The target was a bacterial DUF4276 family protein.

Target sequence: MIRVGLVAEGPSDWLALEELIRTVAPDADFLHLRPDMDNLTSRSPYGWKGVRAWCREMGPLLETFLSGIPGLPLDFLVIHVDCSMAHNLGISYPCPPADTTSNALREAVTRDWLGRDSLPGFVVLATPSVSTDAWIVAALDDPPYQGSVPLECDLNVERELHRRRLLPLKGGEVKKPASRYQPIAKQMAQNIDKVCAACPEASRVRTEIVAAVSMRG

Starting minibinder sequence: MRRNRREMEEVMKEYQEIKKDVAEVIKNGEDNEEFIKQIRKLLKKVKKLLKEMEKEGGDSEDLFELRKMIAFLKTVLLYLRQKRRKRKRRRR

This is the structural model for those sequences.
């Protein structure tokens, strides 16, 4: 059994990442390292700042952390942050292409958040250009969504999921309850080849997951 | 200084006792409420000690060990609580 630690901006990102990982390792087990849904305090940062805080705390400890829990070793980590926040780090490139901001963001996270010259092989950074919602939308068949090329540059994917009545709107914001997001994340996984063709970051992340699984296995 | 060393030794003893139990608790999969309380209690002590030693310029190896304890305790706590949530859902 492959055990993966997940550090993400929010619970919907966990669901998308879990299904992506299951396309490579169907019986994978997941540990949600961040956010903490049973938070003992309300002072934990949310979103990308929470991921940054985790990375700064855990960066020096990564190797020890993966092997250091008796009965609960982790095989690798997936750390997620959307490129939509990259401008807060002074990183802003045109999309398309989808990968220039993403590449720069991963370098900054590695160097500035994790404190490392290079990313360890057991860490996979997932940095979608807008959000993991693009991966969900890329998998839609009935009808296929005609969006930006590559789809990870499309700013309307979240609203499209609402327009198709897959996700609810509350207070002017699209909400992503697990009961609604889990089925469409599973559909995404069923159409993974289509997703990877339309979404460069999804393709890159899946390739790195294959490598990480092979290294452990 | 002497007080911090004594507290460090006390915390290390409690930590080692928890480490001995962790693998068995994970294998058995039973209700872990008392163990979770024990972990939370120690985590609070370790965090407090780390904060105090950081202010006083404590030994860097001791600081690193305290940070490792915090990471370990947090991760076990997250696992046990996540497992409890999964068990509740599967009871369906």
């Amino acid at each position: 059994m492959i055990r993966v630690g997940l550090v993400a901006e929010g619970p919907s990102d966990w669901l998308a990442l879990e299904e992506l990982i299951r396309t490579v390792a169907p019986d994978a087990d997941f540990l949600h390292l961040r956010p903490d849904m049973d938070n003992l305090t309300s002072r934990s940062p949310y979103g990308w700042k929470g991921v940054r805080a985790w990375c700064r705390e855990m960066g020096p400890l990564l190797e020890t952390f993966l092997s250091g829990i008796p009965g609960l070793p982790l095989d690798f980590l997936v750390i997620h942050v959307d490129c939509s926040m990259a401008h807060n780090l002074g990183i802003s490139y045109p999309c398309p292409p989808a990968d220039t901001t993403s590449n720069a963001l991963r370098e900054a996270v590695t160097r500035d958040w994790l404190g490392r010259d290079s990313l360890p092989g057991f860490v996979v950074l997932a940095t979608p250009s807008v959000s993991t919602d693009a991966w969900i939308v890329a998998a839609l068949d009935d009808p296929p969504y005609q969006g930006s090329v590559p789809l990870e540059c499309d700013l309307n994917v979240e609203r499209e999921l609402h327009r198709r009545r897959l996700l609810p709107l509350k207070g002017g914001e699209v909400k992503k309850p697990a009961s609604r997001y889990q089925p469409i994340a599973k559909q995404m996984a069923q159409n993974i080849d289509k997703v990877c063709a339309a979404c460069p970051e999804a393709s890159r992340v899946r390739t790195e997951i294959v490598a990480a699984v092979s290294m452990r296995g | 200084m002497r007080r911090n060393r004594r507290e460090m030794e006390e915390v290390m003893k409690e930590y080692q006792e928890i480490k001995k139990d962790v693998a068995e608790v994970i294998k058995n999969g039973e209700d872990n409420e008392e163990f979770i309380k024990q972990i939370r209690k120690l985590l609070k002590k370790v965090k407090k000690l780390l904060k105090e030693m950081e202010k006083e310029g404590g030994d860097s190896e001791d600081l690193f060990e305290l940070r490792k304890m915090i990471a370990f305790l947090k991760t076990v706590l997250l696992y046990l609580r996540q497992k409890r949530r999964k068990r509740k859902r599967r009871r369906r």

None of these binders was made or tested, and all structures and effects on binding are computed predictions.

The first mutant changed binder Leu78 to Ile, and its predicted affinity about matched that of the starting design, which remained the running best. From the binder's third helix, leucine had rested against target Leu33 and Asp36. Isoleucine kept Leu33 and traded Asp36 for Leu31, apparently an even exchange between hydrophobic side chains of equal size.

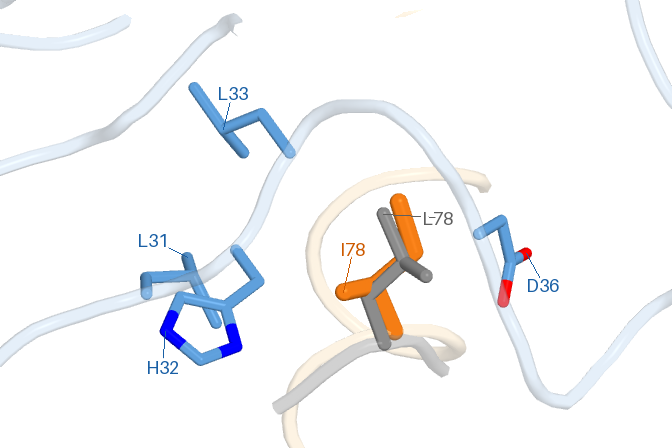
Leu78 to Ile beside target Leu31, Leu33 and Asp36, with the old side chain gray, the new one orange and target residues blue. Only one of the repeated predictions is pictured each time, with dashes for its possible hydrogen bonds; a bond that most other predictions lack is treated as absent in the text.

With binder Leu78 to Met, the modelled complex was likely looser than with the running best. Methionine reached the same target residues, Leu33 and Asp36, so the contacts did not explain the loss. Possibly this site preferred a branched side chain to a more flexible one.

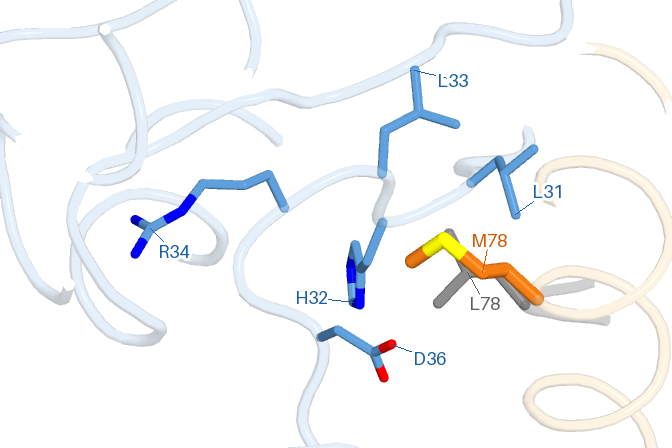
Leu78 to Met near target Leu33 and Asp36.

Applied to the running best, Gln82 to Tyr was predicted to disfavor binding strongly. This third-helix glutamine had lain against Leu31 and hydrogen-bonded to the backbone of Phe30 and His32, all in a target strand. Tyrosine replaced those contacts with a hydrogen bond to target Asp29. An amide can both donate and accept hydrogen bonds along an exposed backbone, and the bulky ring probably could not reproduce that fit.

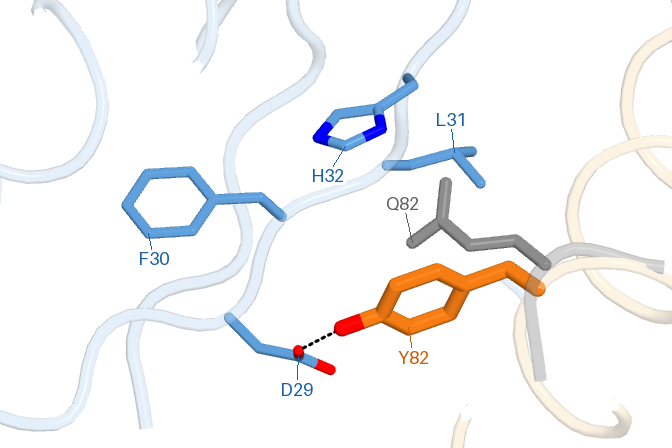
Gln82 to Tyr beside target Asp29, Phe30, Leu31 and His32.

For the Leu73 to Tyr mutant, predicted affinity rose above the running best. Neither side chain at this third-helix position made lasting contact with the target, so the effect was presumably indirect. Binder Lys19 gained target Pro70 and binder Val76 gained target Ile69, while binder Phe72 lost Pro70, suggesting a small shift in how the helices sat. This mutant became the running best.

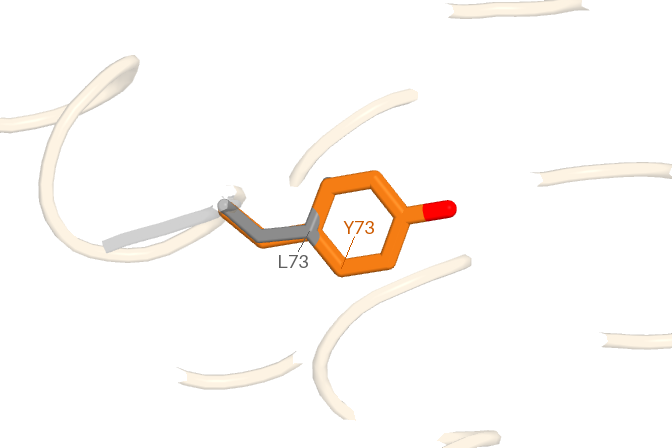
Leu73 to Tyr, with no target residue near enough to draw.

The next mutant combined Arg67 to Ile, Lys74 to Gln and Gln82 to Leu, and predicted affinity fell far below the running best. No reliable bound arrangement emerged. The mutations removed binder Arg67's glancing contact with target Leu61, the charge that paired binder Lys74 with target Glu57, and the amide bonded to the backbone of target His32. This mutant alone could not separate their effects.

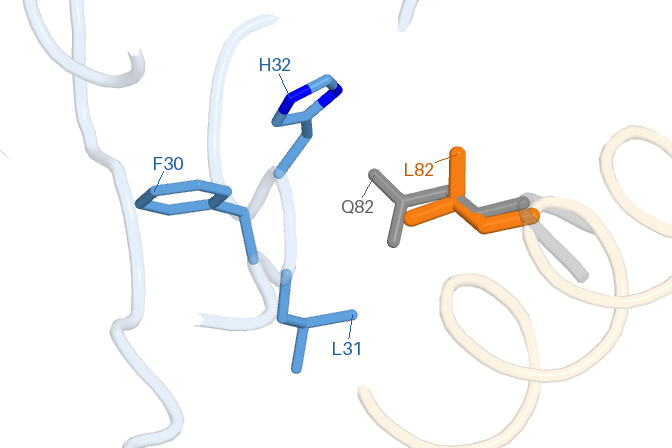
Gln82 to Leu, laid onto the earlier design's pose beside target Phe30, Leu31 and His32.

With Gln82 to Leu alone, the complex was expected to be far looser than with the running best, and again the binder could not be placed with confidence. This mutation was therefore enough for a large loss. Leucine is close to glutamine in size but its side chain cannot form hydrogen bonds. Together with the tyrosine result, this pointed to bonding with the target backbone as glutamine's likely contribution.

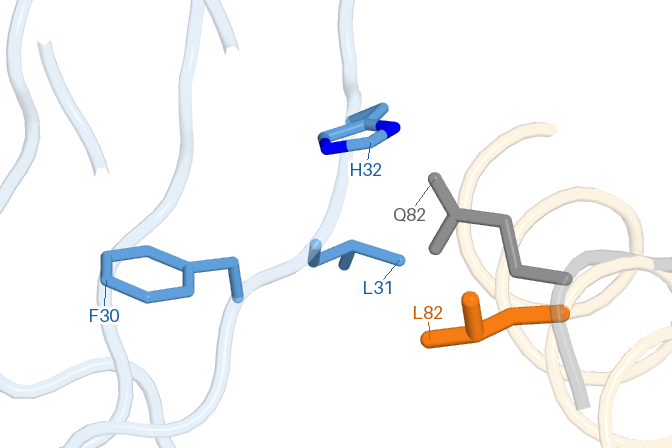
Gln82 to Leu alone, superimposed on the earlier design's pose near target Phe30, Leu31 and His32.

Applied to the running best, Tyr79 to His was roughly neutral for predicted binding and was not carried forward. The third-helix tyrosine had touched target Leu31 and Leu72, whereas the smaller histidine kept only Leu31. In the first helix, binder Ile26 lost target Gly71, but Ala23 and Lys27 both reached target Leu72, which may have compensated.

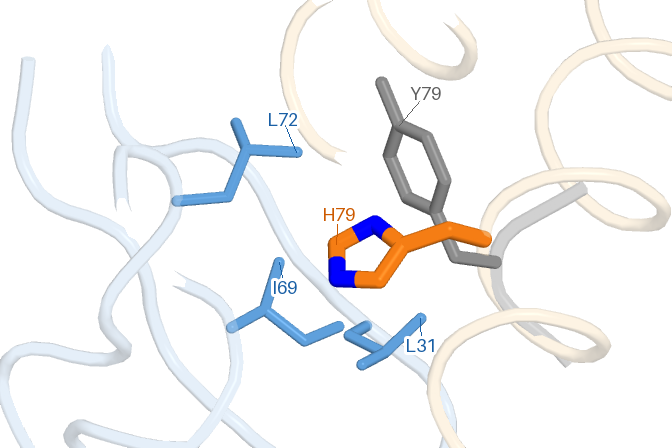
Tyr79 to His among target Leu31, Ile69 and Leu72.

The Lys47 to Gln mutant's computed affinity stayed about level with the running best, which was retained. This position in the binder's second helix had no persistent target contact before or after, so removing its charge plausibly mattered little. Binder Lys51 came near the similarly charged target Arg43, without an evident net cost.

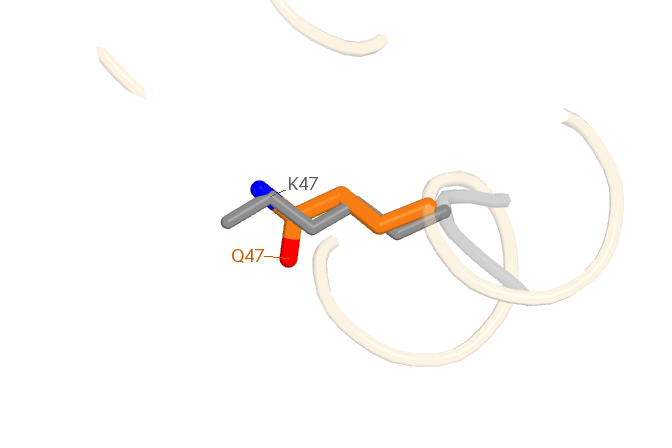
Lys47 to Gln, with no target residue within drawing distance.

The next mutant carried Ala23 to Glu, Lys47 to Gln and Ala71 to Leu, and its predicted affinity increased relative to the running best. In the third helix, Ala71 had reached only target Met58. Leucine also met target Leu61, Thr64, Phe65 and Ile69, covering a largely hydrophobic patch. Binder Glu23 kept alanine's contact with target Pro70, and binder Gln47 just grazed target Thr41.

Elsewhere, binder Arg40 settled against target Leu40 and hydrogen-bonded to its backbone, while binder Thr75 lost target Phe65 and binder Val76 lost target Ile69. Burial of the new leucine was an attractive explanation for the gain, but that mutation was not isolated. All three were carried into the new running best.

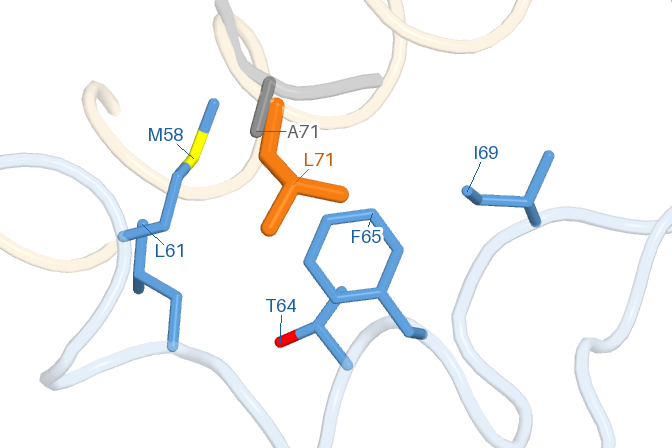
Ala71 to Leu among target Met58, Leu61, Thr64, Phe65 and Ile69.

With Ile26 to Val, Ser60 to Pro and Tyr79 to His, the modelled complex was likely much looser than with the running best. The shorter valine kept target Leu72 but lost Gly71, and histidine kept Leu72 but lost Leu31. Binder position 60 stayed clear of the target, although proline could have disturbed the third helix there. Thinner packing and an altered helix might both have contributed.

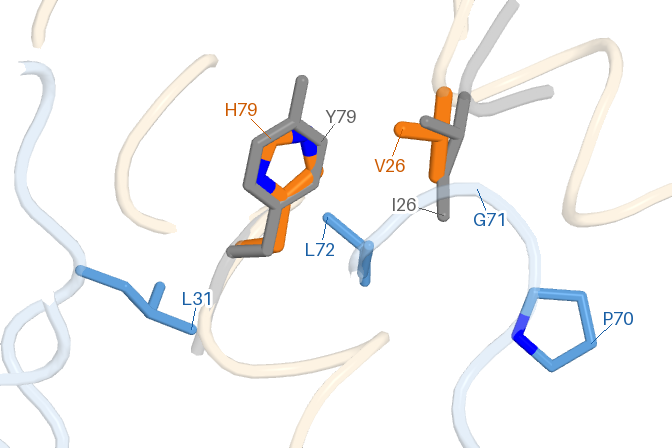
Ile26 to Val and Tyr79 to His near target Leu31, Pro70, Gly71 and Leu72.

Together, Lys19 to Ile, Phe72 to His and Tyr79 to Pro were predicted to disfavor binding heavily, and no dependable complex was obtained. Binder Lys19 and Phe72 had both touched target Pro70, Phe72 had also covered Ile69, and Tyr79 had spanned target Leu31 and Leu72. Histidine brought polarity to a nonpolar loop surface, and proline could have kinked the main binding helix, but the cause remained unresolved.

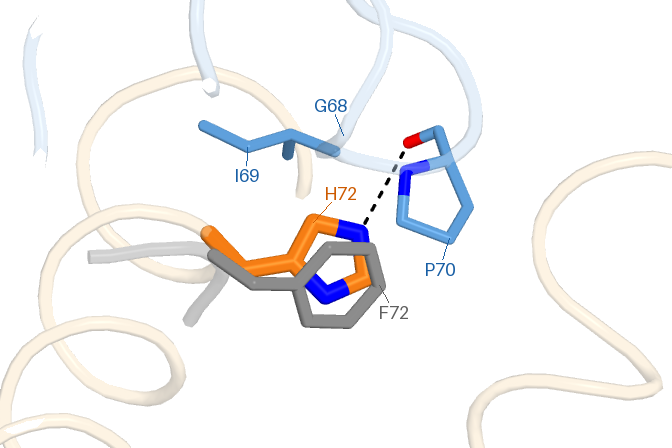
Phe72 to His beside target Gly68, Ile69 and Pro70.

For the mutant with Arg40 to Leu, Phe72 to Tyr and Arg81 to Leu, expected affinity sank far below the running best. Leucine at binder position 40 lost the hydrogen bond to the backbone of target Leu40 and only brushed that residue. Leucine at position 81 lay against target Asp38 and Leu40 but could not keep arginine's salt bridge to Asp38. Binder Tyr72 retained target Ile69 and Pro70. The lost polar interactions were thus the likelier cause, though the added hydroxyl could not be excluded.

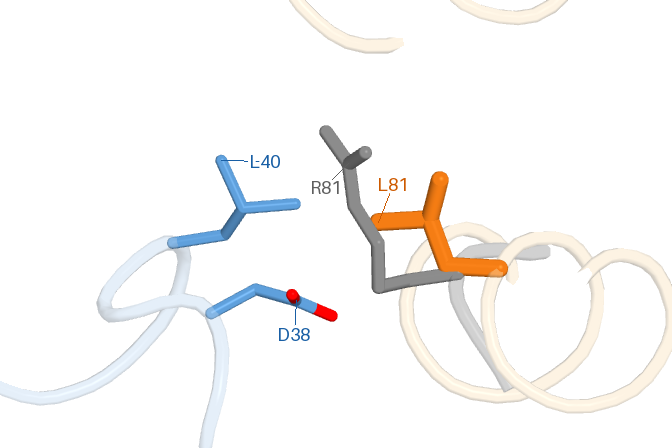
Arg81 to Leu beside target Asp38 and Leu40.

Another mutant combined Phe64 to Leu, Arg67 to Lys and Leu71 to Ala, all in the third helix, and predicted affinity decreased relative to the running best. Binder Phe64 had covered target Pro60 and Leu61, and Arg67 had leaned on Leu61, but their replacements only skimmed Leu61. Alanine kept just target Met58, and binder Lys68 picked up target Thr64. The result was consistent with this patch favoring broad coverage, without showing which mutation mattered most.

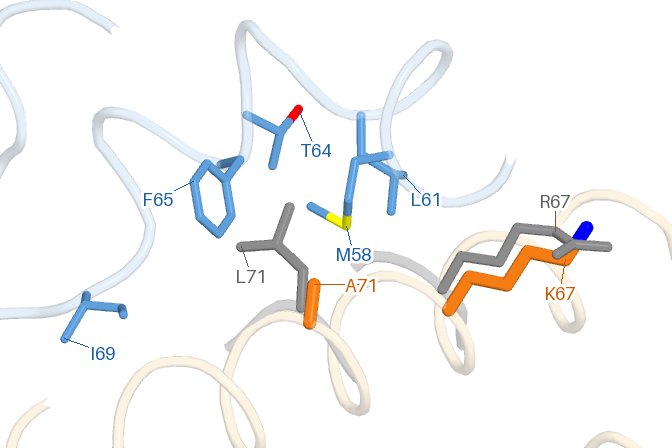
Leu71 to Ala and Arg67 to Lys near target Met58, Leu61, Thr64, Phe65 and Ile69.

The complex bearing Glu23 to Leu, Leu78 to Met and Gln82 to Leu was predicted to be far looser than with the running best, and the binder found no convincing placement. Binder Glu23 had touched target Pro70, and Leu78 had met target Leu33, Asp36 and Thr41. The mutations at 78 and 82 had each been unfavorable alone in earlier designs, so little could be learned about position 23.

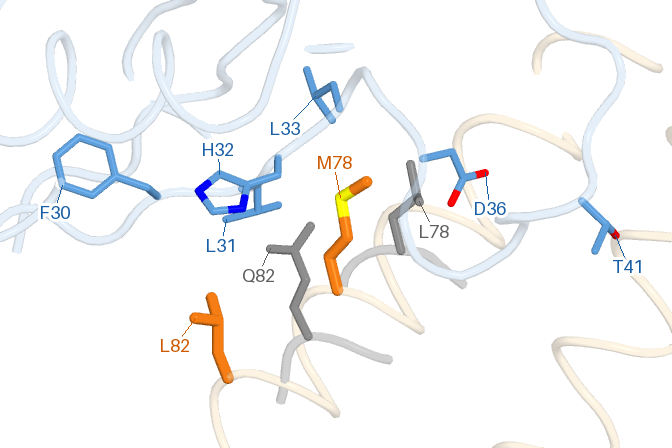
Leu78 to Met and Gln82 to Leu near target Leu31, His32, Leu33, Asp36 and Thr41.

Applied to the running best, Arg67 to Leu, Leu71 to Phe and Gln82 to Met sharply disfavored predicted binding, leaving the bound arrangement uncertain. Binder Arg67 and Leu71 had shared target Leu61, and phenylalanine may have crowded that patch. However, methionine also removed the amide that bonded to the backbone of target His32, which might have accounted for the loss by itself.

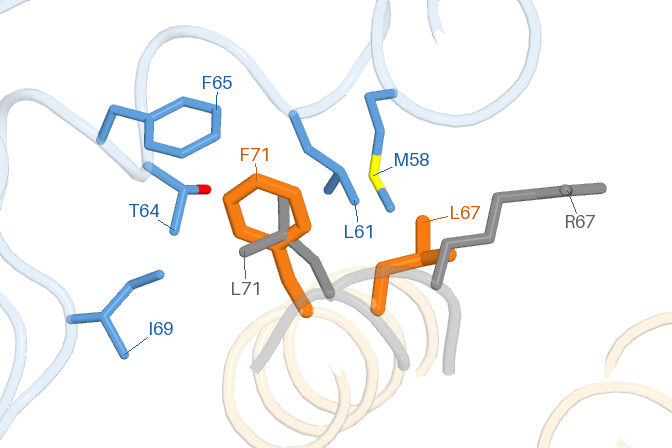
Leu71 to Phe and Arg67 to Leu near target Met58, Leu61, Thr64, Phe65 and Ile69.

When Tyr79 to His was made alone in the current design, computed affinity dropped below the running best. Histidine kept target Leu72 but lost Leu31. Binder Ile26 also lost target Leu72, and binder Arg40 let go of target Leu40. The same mutation had been neutral earlier, when the first helix gained contacts, so its cost seemed to depend on the surrounding residues. This loss was milder than when it accompanied Ile26 to Val and Ser60 to Pro, implying that one or both of those had added to the damage.

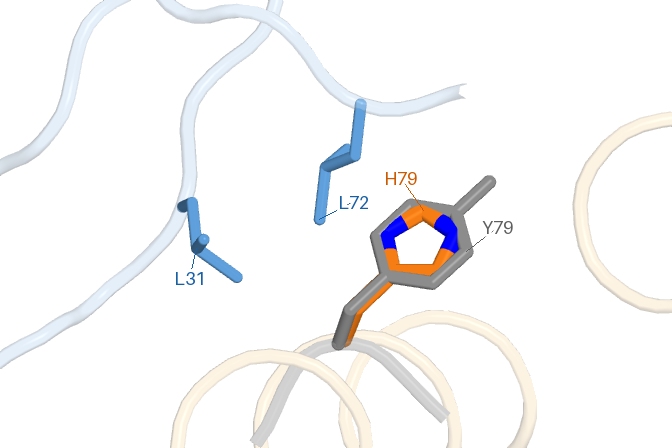
Tyr79 to His beside target Leu31 and Leu72.

A further mutant changed Thr75 to Trp, and predicted affinity decreased greatly relative to the running best. The third-helix threonine had touched only target Ile69, while tryptophan also reached target Leu31, Leu33, Phe65, Gly68 and Leu74. However, binder Ile26 lost target Gly71 and binder Leu71 lost target Thr64. The large ring may have wedged the surfaces apart, showing that more contacts need not mean a better fit.

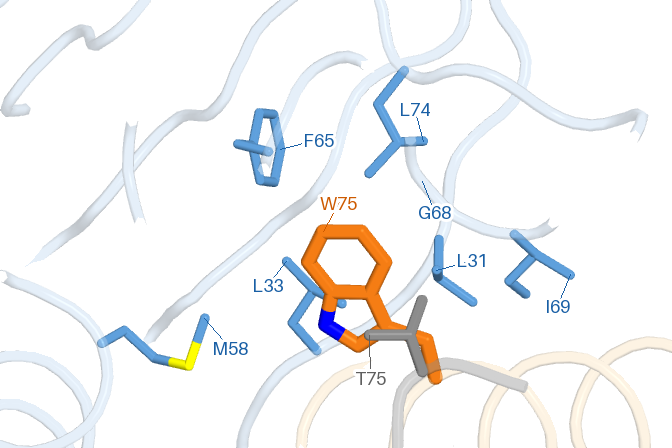
Thr75 to Trp among target Leu31, Leu33, Phe65, Gly68, Ile69 and Leu74.

The best design overall carried Ala23 to Glu, Lys47 to Gln, Ala71 to Leu and Leu73 to Tyr. It was predicted to bind far better than the starting design, with a confidently modelled interface.

Final sequence: MRRNRREMEEVMKEYQEIKKDVEEVIKNGEDNEEFIKQIRKLLKKVQKLLKEMEKEGGDSEDLFELRKMILFYKTVLLYLRQKRRKRKRRRR

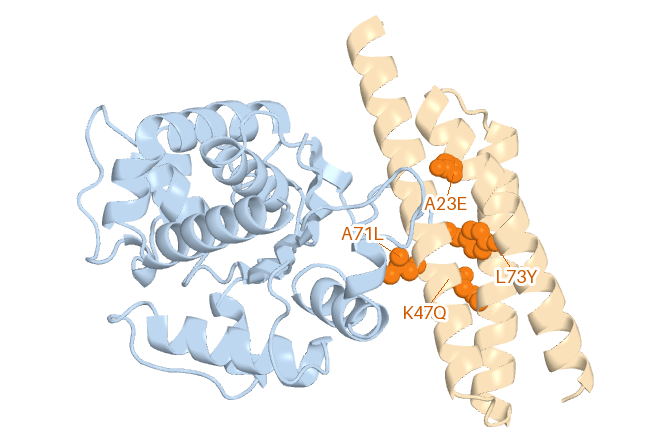
The whole final complex, with the target pale blue, the binder pale orange and side chains that differ from the start as orange spheres.

Overall, the predictions favored an interface carried by the binder's third helix, with well-fitted nonpolar side chains at its center. These were Leu71 on the target patch around Met58 and Phe65, Leu78 (or Ile in the starting design) against target Leu33, and Tyr79 across target Leu31 and Leu72. Binder Phe64, Phe72 and Ile26 extended this packing onto target loops, although they were only changed in combinations. Tyr73 was favored without touching the target.

The clearest polar preference was for binder Gln82, bonded to the target strand's backbone. The best model also paired binder Lys74 with target Glu57, Arg81 and Arg85 with target Asp38, and Lys86 with target Asp29, while binder Arg40 bonded to a loop backbone. None of these was probed alone. The predictions argued against replacing Gln82 with an aromatic or nonpolar residue, placing tryptophan at 75 or methionine at 78, and shrinking Tyr79 to histidine in the final design. More tentatively, they disfavored prolines in the third helix and exchanging the interface arginines for leucine.